The target is an Actinomycetes transcriptional regulator with an XRE-family HTH domain.

Target sequence: MPKLTLVPRTPRPPARPAPLLRDAVGAVLRAERSAQHRTLADVADAARVSLPHLSEVERGRKEPSSEVLAAICTALDLTLADLLRRTASHVAETTTAPAAPRTAPRVSLSLAA

Starting minibinder: SSKKEELKEEAFEAKMEIMRLLMKRYAEEGLSPEELIEKYEEIEKEFYDTIFDAMQDELDELD

This is the structural model for those sequences.
Amino acid sequence: MPKLTLVPRTPRPPARPAPLLRDAVGAVLRAERSAQHRTLADVADAARVSLPHLSEVERGRKEPSSEVLAAICTALDLTLADLLRRTASHVAETTTAPAAPRTAPRVSLSLAA
Amino acid sequence: SSKKEELKEEAFEAKMEIMRLLMKRYAEEGLSPEELIEKYEEIEKEFYDTIFDAMQDELDELD
């Protein structure tokens, strides 16, 4: 097994993937729901979306349709302009604190030279 | 109305700020020019097809 790392490689970036817009939007929606002390079930019911769908939107796993996004924001009493401003703030926070992970990078399996 | 235009301007400014921050982050992570173009197009599509489309309904209620 020790033959796997004969040539150092620039490691792949740590597990700090660049944020997607839907990740930031989802985080803002979840933060607002939590600030209102509401459950996924309560907000999903008010927005007339399924609980799993709301969960995936909050986690950035799905891109909601404009109708679904509007319904969620209405259920949270959150305007789209305010959503965007909070999203900009969220992105700014994640870009001003670059990851300095302690995790070991993956080792190249190349046996060059 | 000027209220509608003010809200549109605020939303566009927020979009521009988000886009600048995300593109800077992707470039710092070493995405190729093709990958950066892909990210830009994906994010722009999400802004207009999802967020601004939803926002239009809000603007219509300000009449």

All structures and binding effects described here are computed, not measured.

## Variant 1: I18V

Binder I18, on helix 1, packs against target T87 and A88. Is I18V a downgrade from the reference, meaning the best design so far, here the starting one?

Yes, a large predicted downgrade, so the reference stands. V18 touches the same two residues, and the contacts alone do not explain the loss. The shorter side chain may fill the space less snugly.

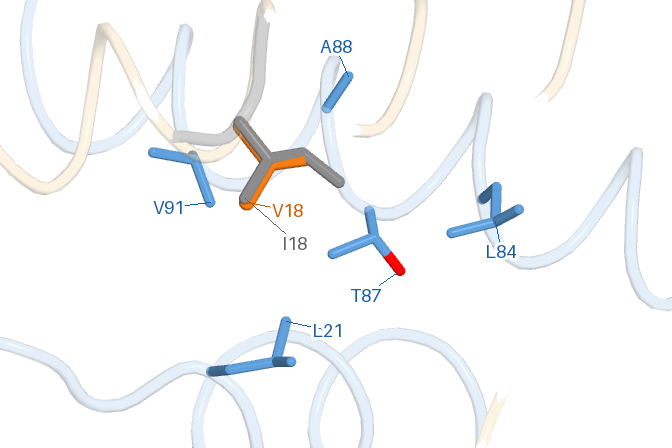
I18V near target T87 and A88, with the old side chain gray, the new one orange and target residues blue. Here and below, any dashes link polar atoms that lie close in one sampled model; the text counts only contacts that most of the models share.

## Variant 2: A14F and E29G

On binder helix 1, A14 rests against target L84, while E29 touches target A18 and hydrogen-bonds to its backbone. Would you keep or drop A14F with E29G?

Drop it; predicted binding suffers badly. The binder cannot be placed on the target with confidence. Phenylalanine may be too bulky and glycine may loosen the helix, but their effects cannot be separated.

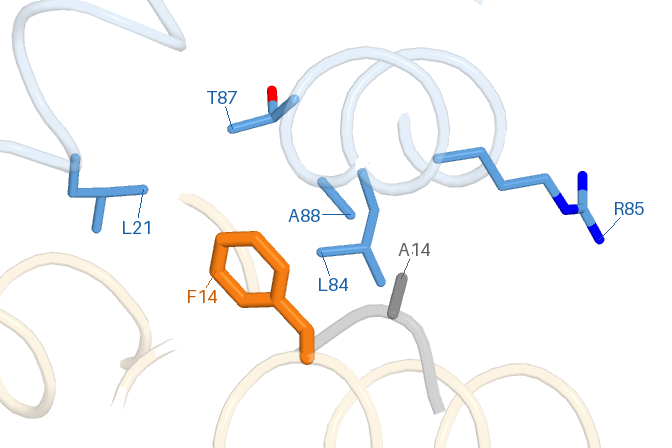
A14F near target L84, R85 and A88.

## Variant 3: E58I

Binder E58, on helix 2, lies against target T79 and L80 and hydrogen-bonds to the L80 backbone. How does E58I affect affinity?

Predicted affinity falls sharply. I58 touches target A70 and L80 but makes no hydrogen bond, and binder D53 loses its bond to target S66. Since L80 begins a target helix, where backbone NH groups are typically exposed, a carboxylate probably suits this spot better than a hydrocarbon.

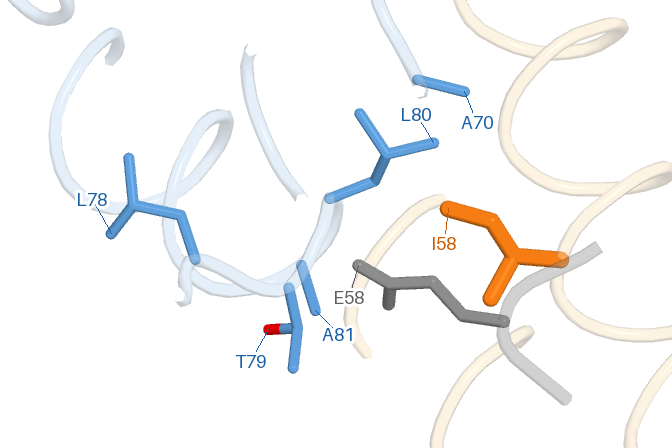
E58I near target A70, T79 and L80.

## Variant 4: E29S and E58I

Binder E29 and E58 hydrogen-bond to the target backbone at A18 and L80, respectively. Is E29S with E58I worth trying?

Probably not; binding is predicted to fall steeply. S29 makes no lasting contact, and I58 touches only target A70. Both hydrogen bonds are gone, but E58I is already very costly alone, so the role of E29S is unclear.

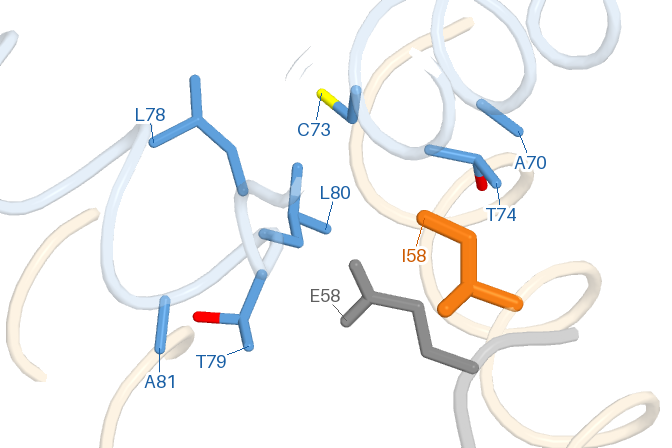
E58I with target A70, T74 and L80.

## Variant 5: K45R and E46Q

On binder helix 2, K45 has no stable target contact, while E46 touches target L21 and the similarly charged E63. Should K45R with E46Q count as a downgrade?

No, it is a predicted upgrade and becomes the reference. R45 forms a salt bridge with target E63, and Q46 keeps both of its contacts without the negative charge. The pair probably complements E63 better, even though binder E42 now sits near that acid. Neither mutation can take sole credit.

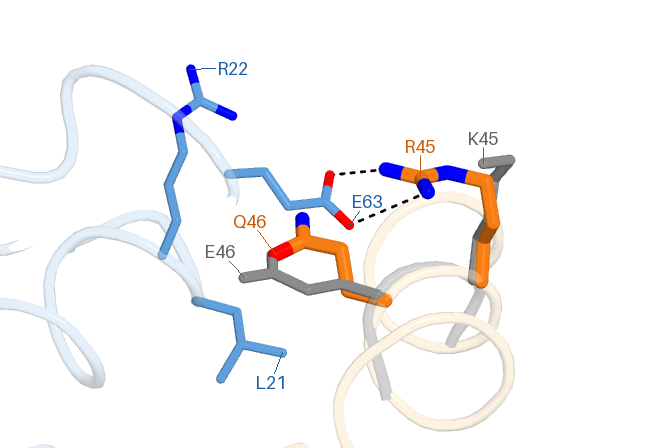
K45R and E46Q near target L21, R22 and E63.

## Variant 6: R45I and E58K

Binder R45 pairs with target E63, and binder E58 bonds to the backbone of target L80. Would you keep R45I with E58K?

Drop it; modelled binding is far weaker. I45 has no steady partner, and K58 hydrogen-bonds to target T74 instead. Losing both the salt bridge and the backbone bond is the likely cause, in unknown proportions.

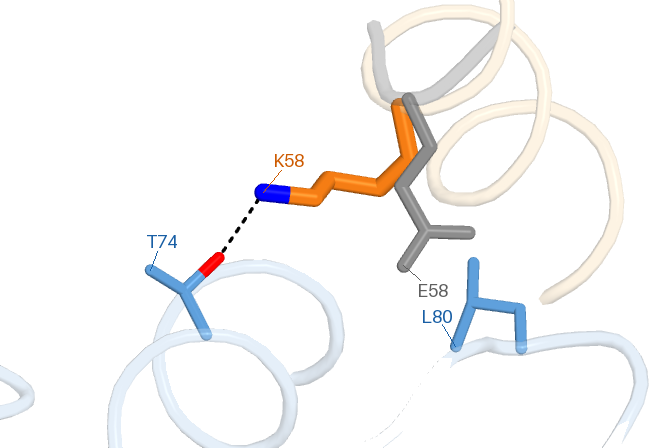
E58K near target T74 and L80, with the old binder laid onto the new pose.

## Variant 7: E58D

Binder E58 touches target T79 and L80 and bonds to the latter's backbone. What does E58D do to affinity?

Predicted affinity decreases. D58 only grazes target L80, and the hydrogen bond disappears. Aspartate keeps the charge but is one carbon shorter, which suggests that this position needs reach as well as a carboxylate.

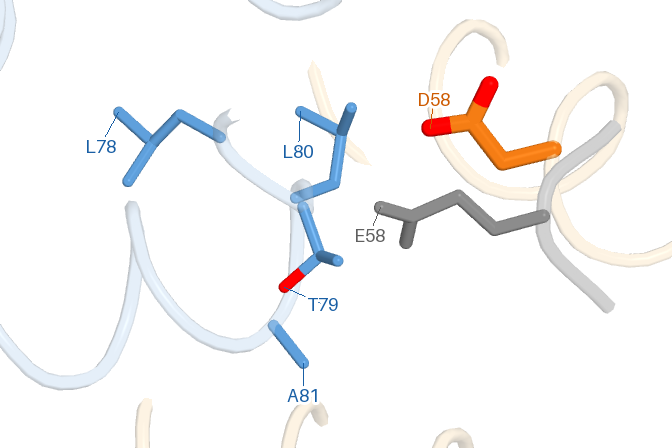
E58D near target T79, L80 and A81.

## Variant 8: I51V

Binder I51, on helix 2, sits against target L69 and L84. Is I51V worth making?

Probably not; binding is predicted to fall. V51 still meets both leucines, so no lost partner at this position accounts for the result. One carbon fewer may leave this hydrophobic patch less fully covered.

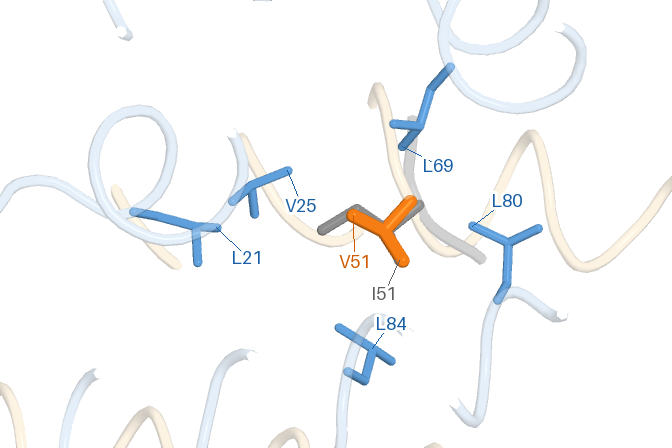
I51V near target L69, L80 and L84.

## Variant 9: I18D and R45K

Binder I18 contacts target T87 and A88, and binder R45 forms the salt bridge to target E63. Is I18D with R45K a step down from the reference?

Yes, a large one in the prediction, and no reliable pose emerges. Burying a charge where isoleucine sat is a plausible cause, although giving up the arginine may contribute too.

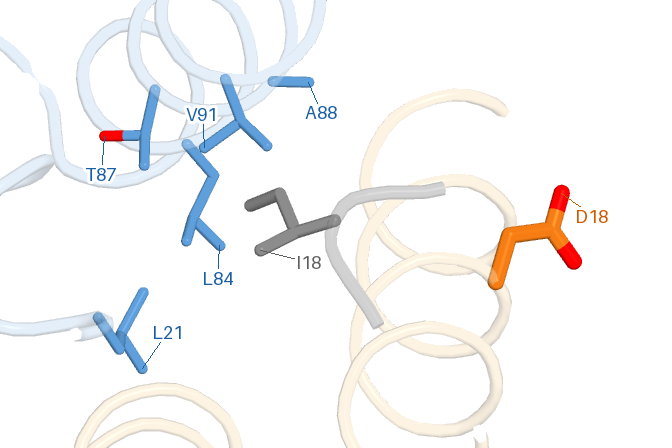
I18D near target T87, A88 and V91, with the variant laid onto the earlier design's pose.

## Variant 10: E29M

In the reference, binder E29 hydrogen-bonds to the backbone of A18, in a proline-rich target loop. Would you keep or drop E29M?

Keep it; predicted binding improves, making this the new reference. M29 trades the hydrogen bond for packing against target A18, while binder R25 loses its bond to the backbone of target T94. Methionine may suit the loop's nonpolar surface, or glutamate may simply fit poorly here; the contacts do not settle it.

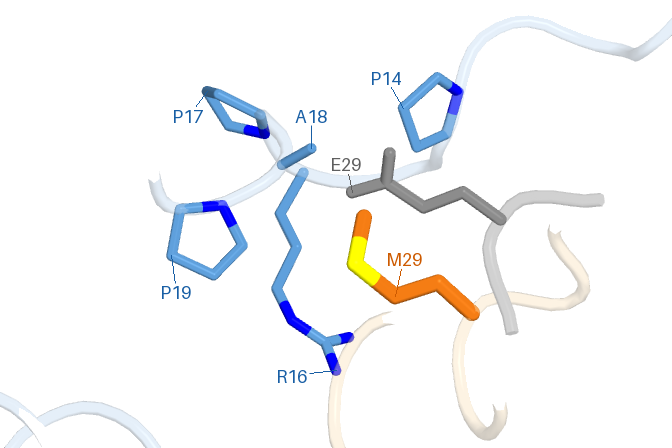
E29M near target P17, A18 and P19.

## Variant 11: Q46E and Q56L

On binder helix 2, Q46 touches target L21 and E63, while Q56 has no regular target partner. How does Q46E with Q56L affect affinity?

Computed affinity decreases. E46 keeps its contacts and adds a hydrogen bond to the backbone of target R22, but it again puts a negative charge beside target E63. L56 stays unengaged. Repulsion is a reasonable explanation, consistent with variant 5, though Q56L cannot be ruled out.

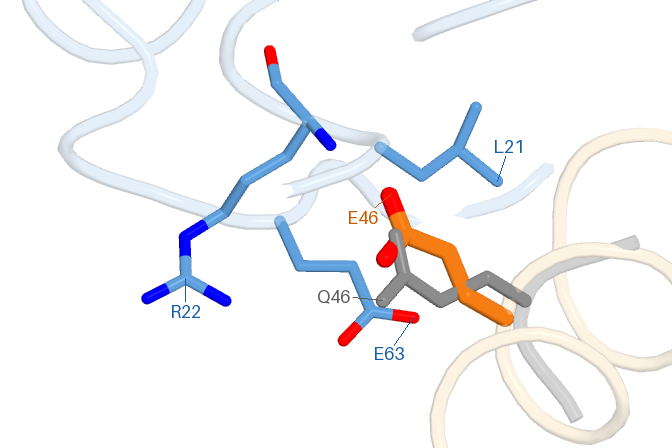
Q46E near target L21, R22 and E63.

## Variant 12: T50Y

Binder T50, on helix 2, hydrogen-bonds to target E63 and touches target L69. Is T50Y worthwhile?

Probably not; weaker binding is expected. Y50 spreads over target E63, P64, S66 and L69, but the bond to E63 is lost, and binder D53 lets go of target S66. The ring's wider contact apparently does not repay two lost hydrogen bonds.

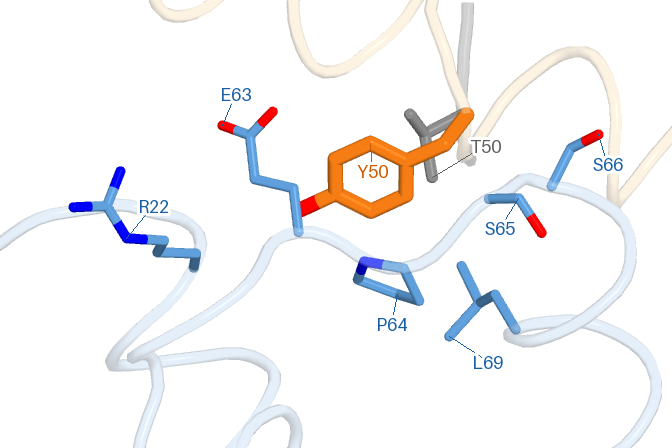
T50Y near target E63, P64, S66 and L69.

## Variant 13: I51A and M55L

On binder helix 2, I51 now leans on target L84, and M55 on target L80. Is I51A with M55L a downgrade?

Yes, a predicted downgrade. A51 only brushes target L69, L80 and L84, whereas L55 keeps its contact with L80. Binder D53 also loses its bond to target S66. Thinner packing at position 51 would agree with I51V, but M55L may share the blame.

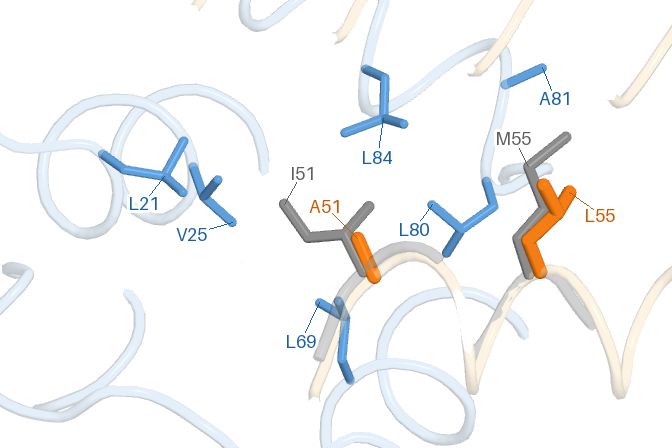
I51A and M55L near target L69, L80 and L84.

## Variant 14: L7F and E58S

Binder L7, on helix 1, just reaches target A81, while binder E58 holds target T79 and L80. Would you keep L7F with E58S?

Drop it; predicted binding suffers greatly. F7 finds no consistent contact, and S58 merely skims target A70 and L80, without the backbone bond. That loss is the likelier cause, given the other mutations at position 58, although L7F is not tested alone.

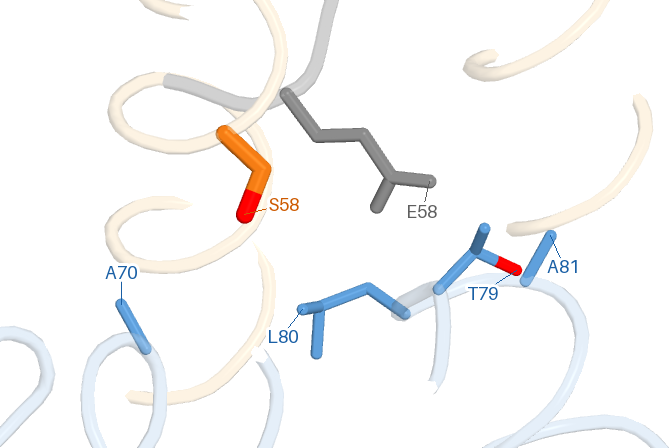
E58S near target A70, T79 and L80.

## Variant 15: L7I and A14S

Binder L7 lightly touches target A81, and binder A14 sits against target L84. What is the effect of L7I with A14S on affinity?

Predicted affinity increases, and this variant becomes the reference. I7 and S14 make the same contacts as the residues they replace, so the contacts do not explain the gain, and neither mutation can be singled out. Serine does seem small enough to fit beside target L84.

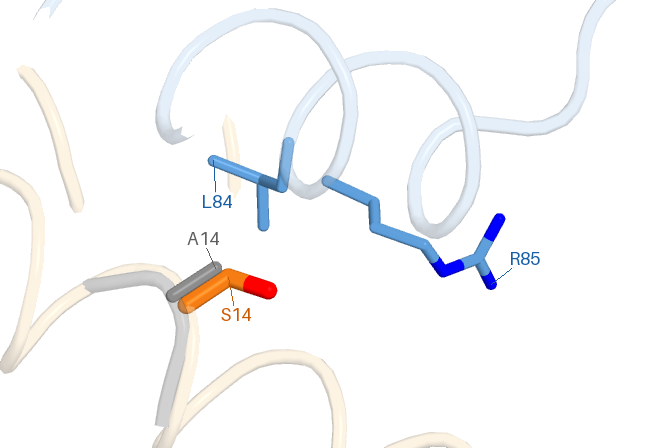
A14S near target L84 and R85.

## Variant 16: L21H and K39R

The binder's own L21, on helix 1, packs against target V91 and A92, while its K39, on helix 2, grazes target A18 and L20. Is L21H with K39R worth it?

Not for binding; little change is expected, and the reference stays. H21 keeps both partners, and R39 only brushes target L20. The histidine ring can apparently stand in for leucine here, unless the two mutations offset each other.

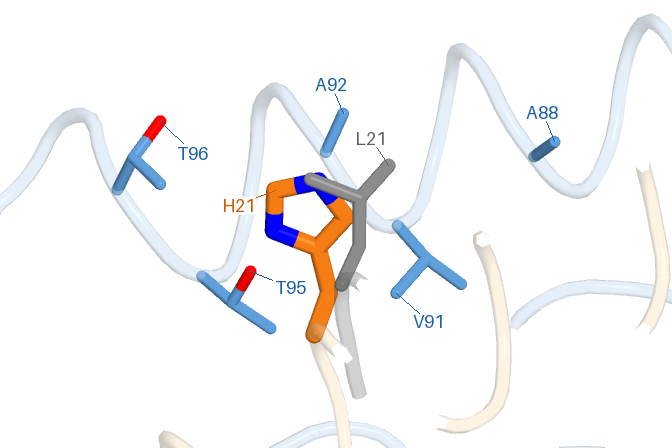
L21H near target V91, A92 and T95.

## Variant 17: M29D

Binder M29 lies along target A18 and P19. Should M29D be considered a downgrade?

No, it is predicted to be essentially a lateral move, and the reference retains M29. D29 makes only faint contact with target P14 and A18, while binder R25 gains a hydrogen bond to the backbone of target R16, which may compensate. Hydrophobic packing at position 29 therefore seems optional.

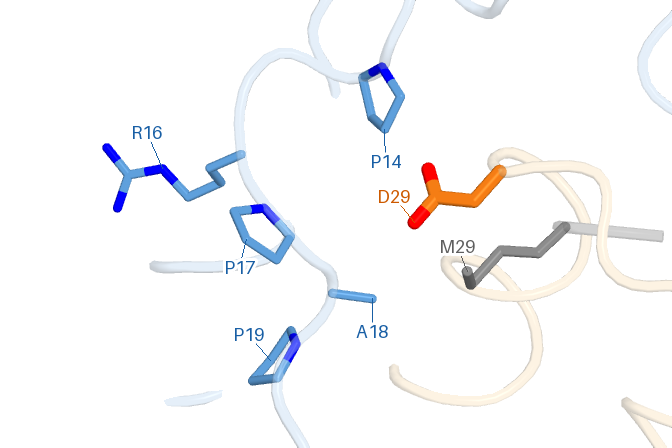
M29D near target P14, R16, A18 and P19.

## Variant 18: S14E and E58M

Binder S14 touches target L84, and binder E58 still bonds to the backbone of target L80. Would you keep or drop S14E with E58M?

Drop it; computed binding is much worse, and the pose is too uncertain to assign contacts. Glutamate may be too large or too charged beside L84, and a methionine side chain is a poor hydrogen-bond acceptor. Either or both could be responsible.

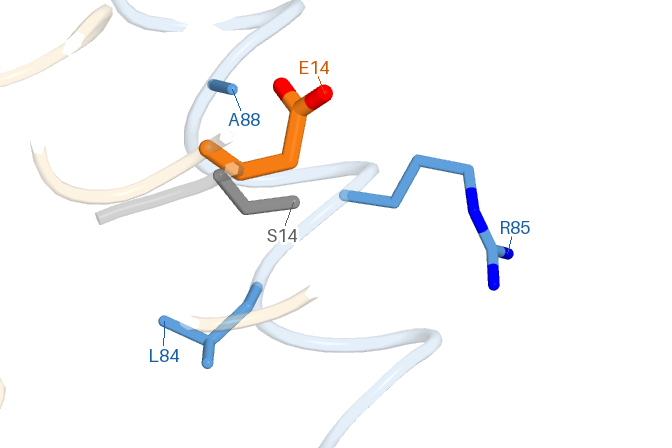
S14E near target L84, R85 and A88, with the variant laid onto the earlier design's pose.

## The design and its target

The best design is variant 15, which carries L7I, A14S, E29M, K45R and E46Q and is predicted to bind far better than the start, with a confidently modelled interface.

Final sequence: SSKKEEIKEEAFESKMEIMRLLMKRYAEMGLSPEELIEKYEEIERQFYDTIFDAMQDELDELD

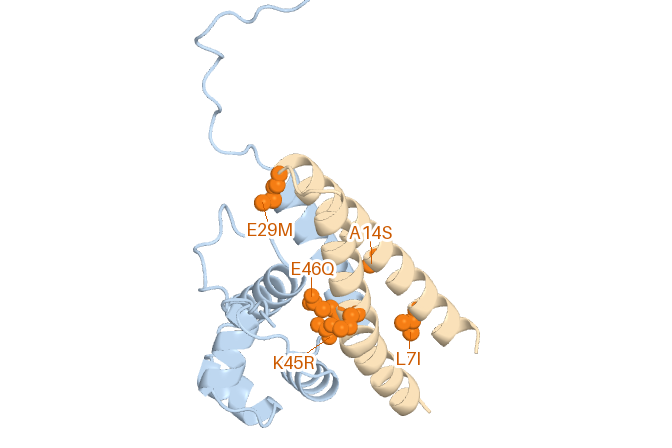
The final complex, with the target pale blue, the binder pale orange and the side chains that differ from the start as orange spheres.

The predictions favor two helices that cover the target's hydrophobic surface. Binder I18, L21 and L22 meet the target helix bearing T87, A88, V91 and A92, while binder F47, I51, F52, A54 and M55 together cover target L21, L80 and L84. Isoleucine is preferred at binder positions 18 and 51, where even trimming to valine costs predicted affinity.

Among the polar contacts, binder E58 has the strongest support: every variant that replaces it fares worse, probably because glutamate has both the length and the chemistry to bond to the backbone of target L80. Near target E63, the predictions favor positive R45 together with neutral Q46, and the small, hydrogen-bonding T50. Binder E10, Y26 and D53 add polar links to target R85, P19 and S66, respectively, but are not tested directly. Binder position 14 appears to need a small residue, while position 29 accepts methionine or aspartate.

The predictions argue against replacing binder E58, shrinking I18 or I51, and placing tyrosine at position 50. Less certainly, since the evidence comes from paired mutations, they also disfavor bulk at position 14 and acidic side chains at positions 18 and 46.